Engineer: The target is a HAD family phosphatase from an unclassified Deinococcus.

Target sequence: MTIRAVFWDIGGVLLTNGWDREQRADVLSRFGLDLTEFTERHKLAVPELELGRMTLDEYLSQTVFHAPRDFTREAFRAAMEAESRPHDDALAIARDLSGRYRTYALNNEGHDLNECRIRTYALHEFLLAFFSSCYLGVMIRTPIK

Starting minibinder: MDLIYIKYFKNPFMQLVAKRIGESPDTEAVIISLSLFKSLTKDGKKITNEERVKLIKEFVKQIDEANKQ

Computed backbone of the complex, before any changes:
Amino acid sequence: MTIRAVFWDIGGVLLTNGWDREQRADVLSRFGLDLTEFTERHKLAVPELELGRMTLDEYLSQTVFHAPRDFTREAFRAAMEAESRPHDDALAIARDLSGRYRTYALNNEGHDLNECRIRTYALHEFLLAFFSSCYLGVMIRTPIK
Amino acid sequence: MDLIYIKYFKNPFMQLVAKRIGESPDTEAVIISLSLFKSLTKDGKKITNEERVKLIKEFVKQIDEANKQ
Repeated sequence: MTIRAVFWDIGGVLLTNGWDREQRADVLSRFGLDLTEFTERHKLAVPELELGRMTLDEYLSQTVFHAPRDFTREAFRAAMEAESRPHDDALAIARDLSGRYRTYALNNEGHDLNECRIRTYALHEFLLAFFSSCYLGVMIRTPIK
Repeated sequence: MDLIYIKYFKNPFMQLVAKRIGESPDTEAVIISLSLFKSLTKDGKKITNEERVKLIKEFVKQIDEANKQ
């Protein structure tokens, strides 16, 4: 039996989650937004965002900036991006593994945040390709057992 | 603790992935994902950084051992 390829999830493994429940709750609280109202709009928009059919700007128009705000789009986007943190030890292990296996990303994420995370943590240095839902237009589901 | 093997790209999405990267349809692959970590935590509690690292190292060891004769 010969394993040739390793596919890494990113959120919760190599990095923190990008824009999951905890990140959304933190940012919404900081900007004083109503969680219930946001969540209703988020649920309608997020599938299109993660499928790459909606830009982050369009997502924000539907979920946050559908009403006047006392903060800018740029401030809110920066807060979203700042929620991403590295798991340094996991990244080190993944870099080492890339020296002896073909390694790739396999994840669900919106395009703009995915690009930011790849760039910020230089994931392309050790991952050969990114099979991300926003690039492929399909949601990644766990393959079977 | 178990690895998830994609012993044959049976999922239509993974077949497209294999084709695009030039992998044989009989290529064996492993997925390291959050769902594996959640299934290993007690009562759905978030794992610590130390637990994450330990699990990842164990998966890497299993991958390396699976390739040895």

None of these binders has been made or tested; all structures and binding effects are predictions.

Claim: the binder's Ile31Gln mutant binds better than its parent, the starting design. Agree or disagree?

Analyst: Disagree; it's predicted to bind worse. Ile31, on the binder's strand, rests against target Leu106 and Pro143. Glutamine finds no stable partner, the binder shifts, and a backbone hydrogen bond to target Arg4 disappears. A polar amide probably suits this greasy patch poorly.

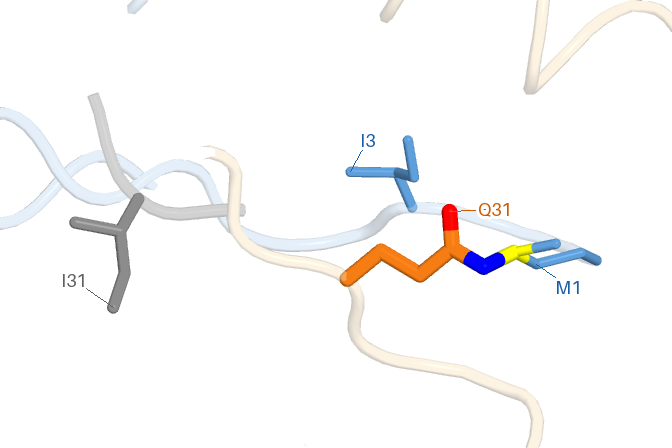
Ile31Gln near target Met1 and Ile3, with the old binder overlaid on the new pose, the old side chain gray, the new orange and target residues blue. Each close-up shows one of several predicted models, with close polar atoms joined by dashes; the discussion ignores those that don't recur across predictions.

Engineer: Evaluate Ile63Gln: better, worse or equivalent?

Analyst: Far worse, by prediction. Ile63, in the binder's third helix, nestles against target Ile3 and Tyr101. With glutamine, the binder can't be placed reliably, suggesting that this hydrophobic contact anchors it.

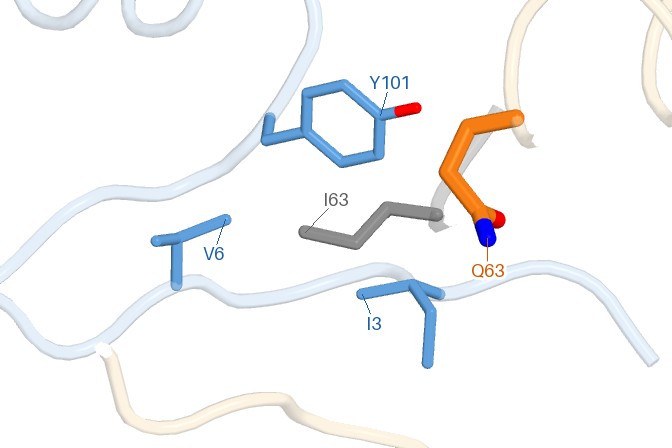
Ile63Gln with target Ile3, Val6 and Tyr101.

Engineer: Does Phe13Trp hurt binding?

Analyst: No, predicted binding is essentially unchanged. In the binder's first helix, Phe13 meets target Leu106, Leu136, Val138 and Ile140. Tryptophan keeps only Val138 and Ile140, though its larger ring may compensate.

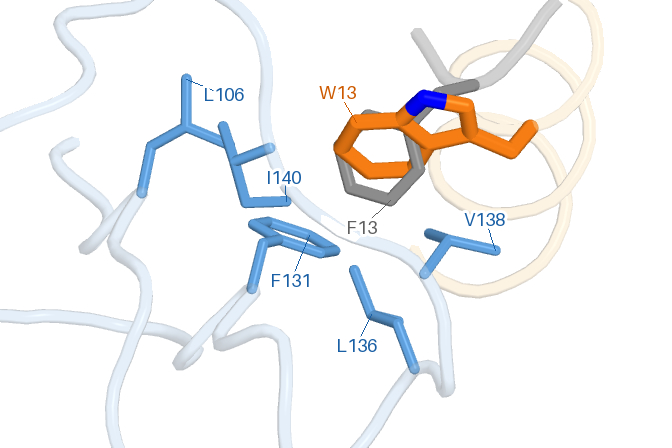
Phe13Trp with target Leu106, Phe131, Leu136, Val138 and Ile140.

Engineer: Does Glu28Tyr/Ala29Asp weaken the interaction?

Analyst: Yes, the modelled interaction weakens. In the loop before the binder's strand, Glu28 touches target Met1 and Ile3 and bonds backbone to backbone with Arg4, while Ala29 lies against target Ala5 and Phe7. Tyrosine holds no lasting contact, and aspartate only grazes target Thr2 and Arg4. The binder shifts, losing Val30's backbone bond to target Ala5. Putting charge on a nonpolar surface may be responsible, but neither mutation is isolated.

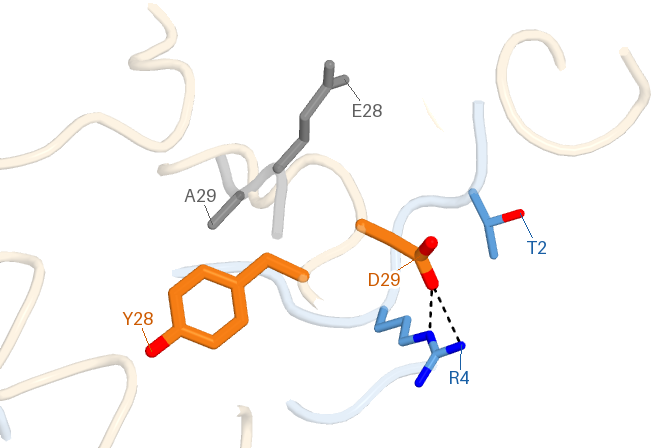
Glu28Tyr/Ala29Asp with target Thr2 and Arg4, the old binder overlaid on the new pose.

Engineer: Tell me if Glu28Pro compromises binding.

Analyst: It doesn't; predicted binding is far stronger, and this mutant becomes the parent. Proline retains the target Met1 contact and Arg4 backbone bond. Binder Glu23 gains a salt bridge to target Arg4, and binder Ile31 reaches target Phe7. Proline's ring may stiffen the loop in a shape suited to strand pairing.

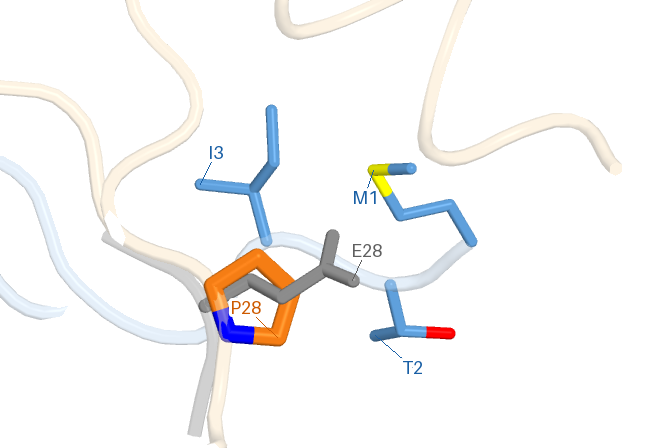
Glu28Pro with target Met1, Thr2 and Ile3.

Engineer: Is the Phe37Leu mutant a stronger binder?

Analyst: Yes, it's predicted to be stronger and becomes the parent. Both side chains touch target Val13 from the binder's second helix, and binder Lys46 loses its salt bridge to target Glu22. Leucine may fit more comfortably, but the contacts don't explain the gain.

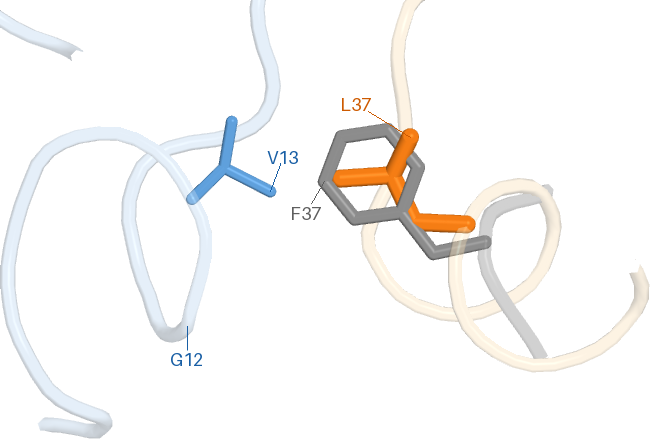
Phe37Leu with target Gly12 and Val13.

Engineer: Claim: Tyr8Thr improves on the parent. Agree or disagree?

Analyst: Disagree; it's predicted to be about equal. Neither residue at this binder loop position engages the target consistently, which probably explains the tolerance.

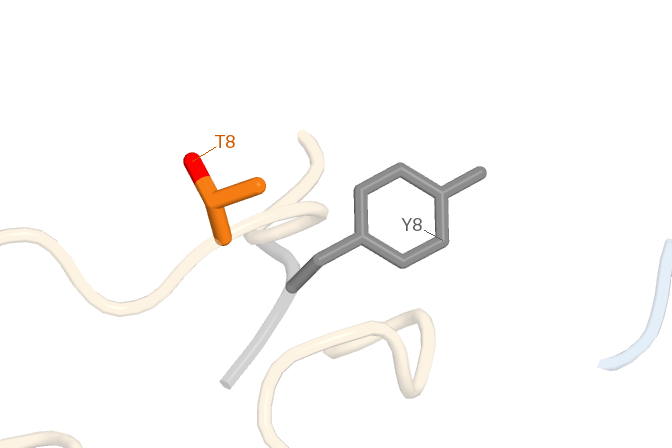
Tyr8Thr, with no target residue close enough to draw.

Engineer: Evaluate Tyr5Gln/Ile56Leu: better, worse or equivalent?

Analyst: Better, by prediction, so both mutations carry forward. Binder loop position 5 has no persistent contact before or after. In the third helix, Leu56 keeps isoleucine's contacts with target Trp8 and Ile93 and adds Ala90. Binder Ile6 also reaches target Ile3. Leucine generally favors helices, but neither mutation can take the credit alone.

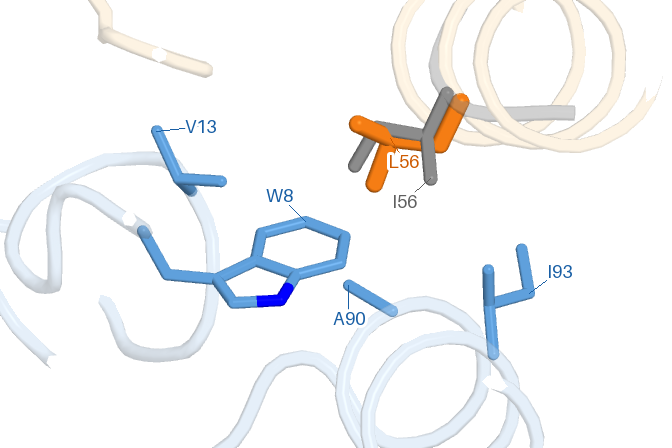
Ile56Leu with target Trp8, Val13, Ala90 and Ile93.

Engineer: Does Leu34Gln hurt binding?

Analyst: No, computed binding hardly changes. At the start of the binder's second helix, glutamine preserves the backbone bond to target Asp9 and the Gly12 contact. It adds hydrogen bonds to target Asn17 and the Gly11 backbone, which may merely replace bonds to water.

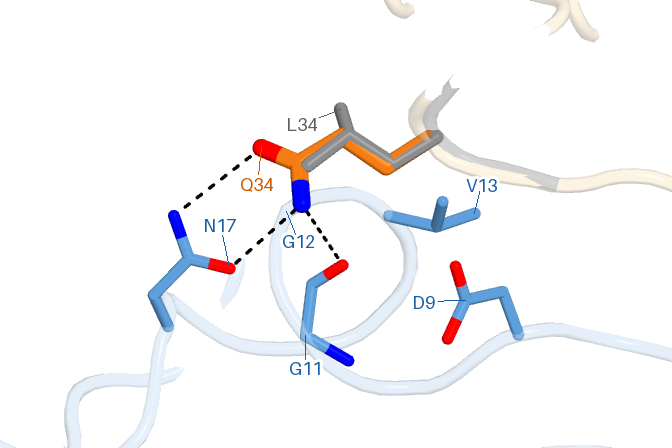
Leu34Gln with target Asp9, Gly11, Gly12, Val13 and Asn17.

Engineer: Does Ile4Phe/Val17Ala weaken the interaction?

Analyst: Yes, it's predicted to weaken. Binder loop residue 4 goes from brushing target Ile3 to resting against it. In the first helix, alanine still meets target Phe7 and Phe131, but with less bulk than valine. Binder Pro28 loses target Ile3, and binder Ile31 loses target Phe7. Poorer filling between the aromatic rings is plausible, though either mutation could be responsible.

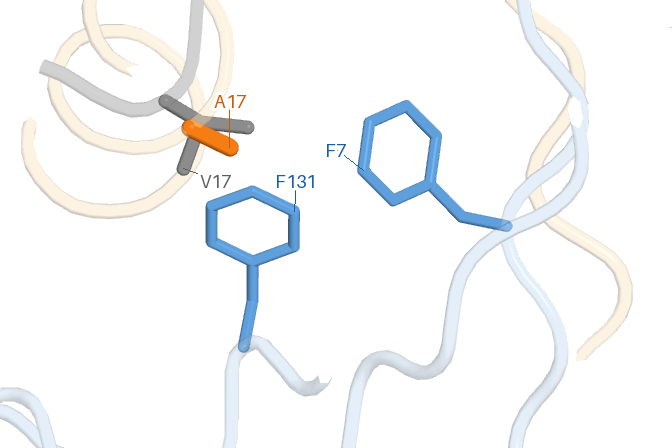
Val17Ala with target Phe7 and Phe131.

Engineer: Tell me if Val53Pro compromises binding.

Analyst: No, predicted binding is intact. Both residues touch target Asp89. This position comes early in the binder's third helix, where proline may be easier to accommodate.

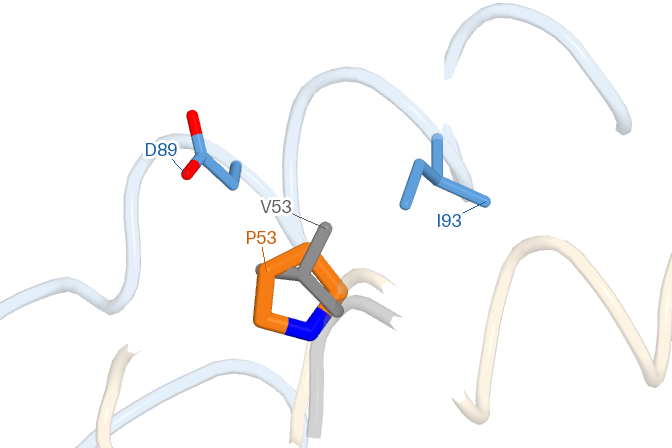
Val53Pro with target Asp89 and Ile93.

Engineer: Is the Leu56Ala mutant a stronger binder?

Analyst: No, it's expected to bind about as well. Alanine keeps target Ile93 but gives up Trp8 and Ala90. Binder Arg52 now reaches target Ala90 and binder Leu34 reaches target Val13, perhaps compensating. Bulk at 56 seems dispensable, so leucine's extra contact is a doubtful explanation for the earlier gain.

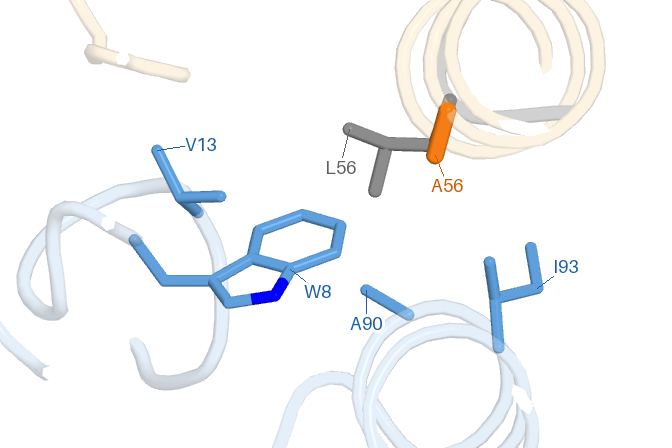
Leu56Ala with target Trp8, Val13, Ala90 and Ile93.

Engineer: Claim: Val17Ile/Lys57Phe binds better than the parent. Agree or disagree?

Analyst: Disagree; the prediction is about equal. Isoleucine keeps valine's contacts with target Phe7 and Phe131. In the binder's third helix, phenylalanine meets target Ile93 as lysine did. The added hydrophobic bulk finds no new partners.

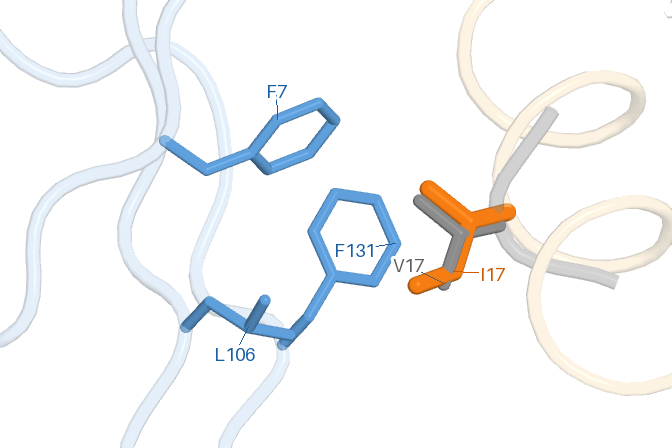
Val17Ile with target Phe7, Leu106 and Phe131.

Engineer: Evaluate Phe9Met/Gln69Met: better, worse or equivalent?

Analyst: Equivalent, as modelled. At binder loop position 9, methionine preserves the nonpolar contact with target Phe7, so a ring seems unnecessary. The binder's terminal residue 69 only skims target Met1 either way.

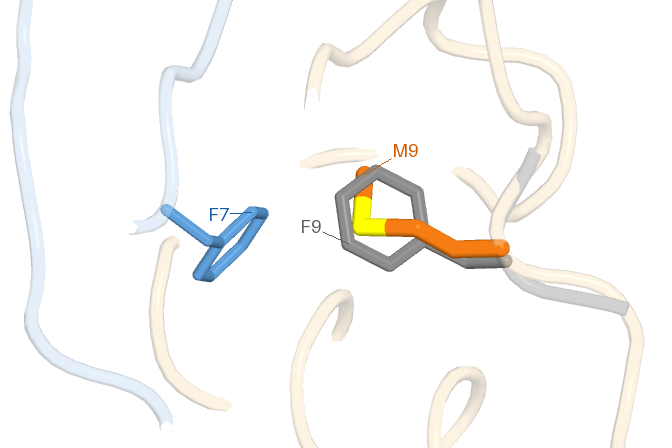
Phe9Met with target Phe7.

Engineer: Does Leu34Tyr hurt binding?

Analyst: No, predicted binding is essentially unchanged. Tyrosine retains the target Gly12 contact and the bond to Asp9. That bond uses the binder's backbone, which may explain why leucine, glutamine and tyrosine all serve.

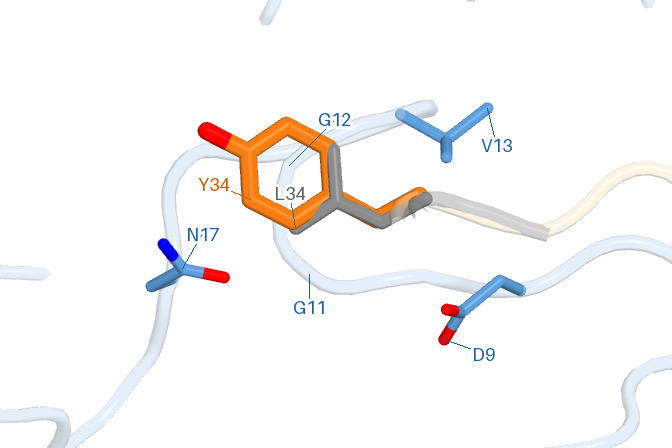
Leu34Tyr with target Asp9, Gly11, Gly12, Val13 and Asn17.

Engineer: Does Gln69Arg weaken the interaction?

Analyst: No, the computed interaction is essentially unaffected. Arginine drops glutamine's glancing contact with target Met1, and its charge finds no regular partner. This end of the binder seems to contribute little.

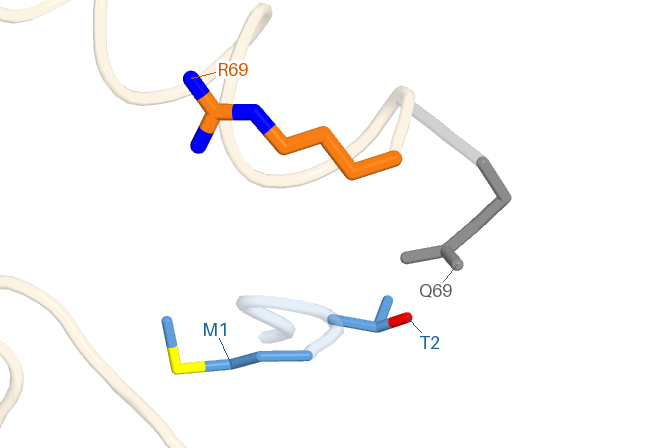
Gln69Arg with target Met1 and Thr2.

Engineer: Tell me if Leu16Thr compromises binding.

Analyst: No, binding is predicted to remain intact. Neither side chain at this position in the binder's first helix stays in touch with the target, so little is probably at stake.

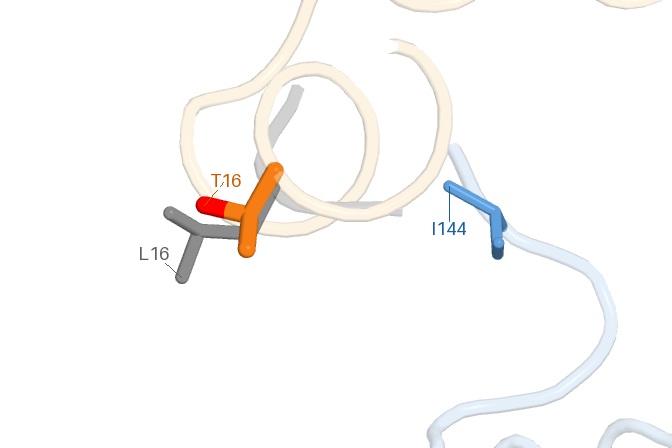
Leu16Thr with target Ile144.

Engineer: Which design comes out best?

Analyst: The one carrying Tyr5Gln/Glu28Pro/Phe37Leu/Ile56Leu. It has a confidently modelled interface and is predicted to bind far better than the starting design.

Its sequence: MDLIQIKYFKNPFMQLVAKRIGESPDTPAVIISLSLLKSLTKDGKKITNEERVKLLKEFVKQIDEANKQ

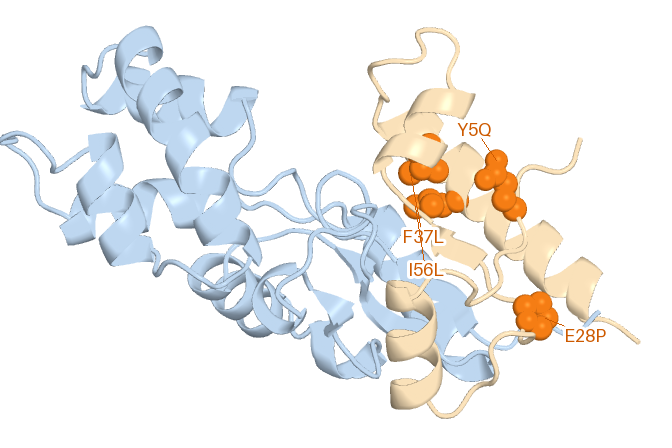
The whole final complex, with the target pale blue, the binder pale orange and side chains that differ from the start as orange spheres.

Engineer: What does this target want from a binder?

Analyst: The predictions favor backbone pairing surrounded by hydrophobic contacts. Binder residues 28, 30 and 32 bond along the target stretch from Arg4 to Asp9, with proline favored at 28. Keep binder Ile31 against target Phe7 and Leu106, and binder Ile63 against target Ile3, Val6 and Tyr101.

The binder also does well with an aromatic at 13 facing target Val138 and Ile140, valine or isoleucine at 17 against target Phe7 and Phe131, and leucine at 37 beside target Val13. Binder Glu23 and Asp64 form salt bridges with target Arg4 and Arg100, respectively, though neither is probed by mutation. Binder positions 8, 16, 34, 53, 56 and 69 tolerate the substitutions tried.

Avoid glutamine at binder positions 31 and 63. Be wary of Glu28Tyr/Ala29Asp and Ile4Phe/Val17Ala, whose predicted penalties are known only as pairs, and don't assume that extra bulk or hydrogen bonds will improve binding.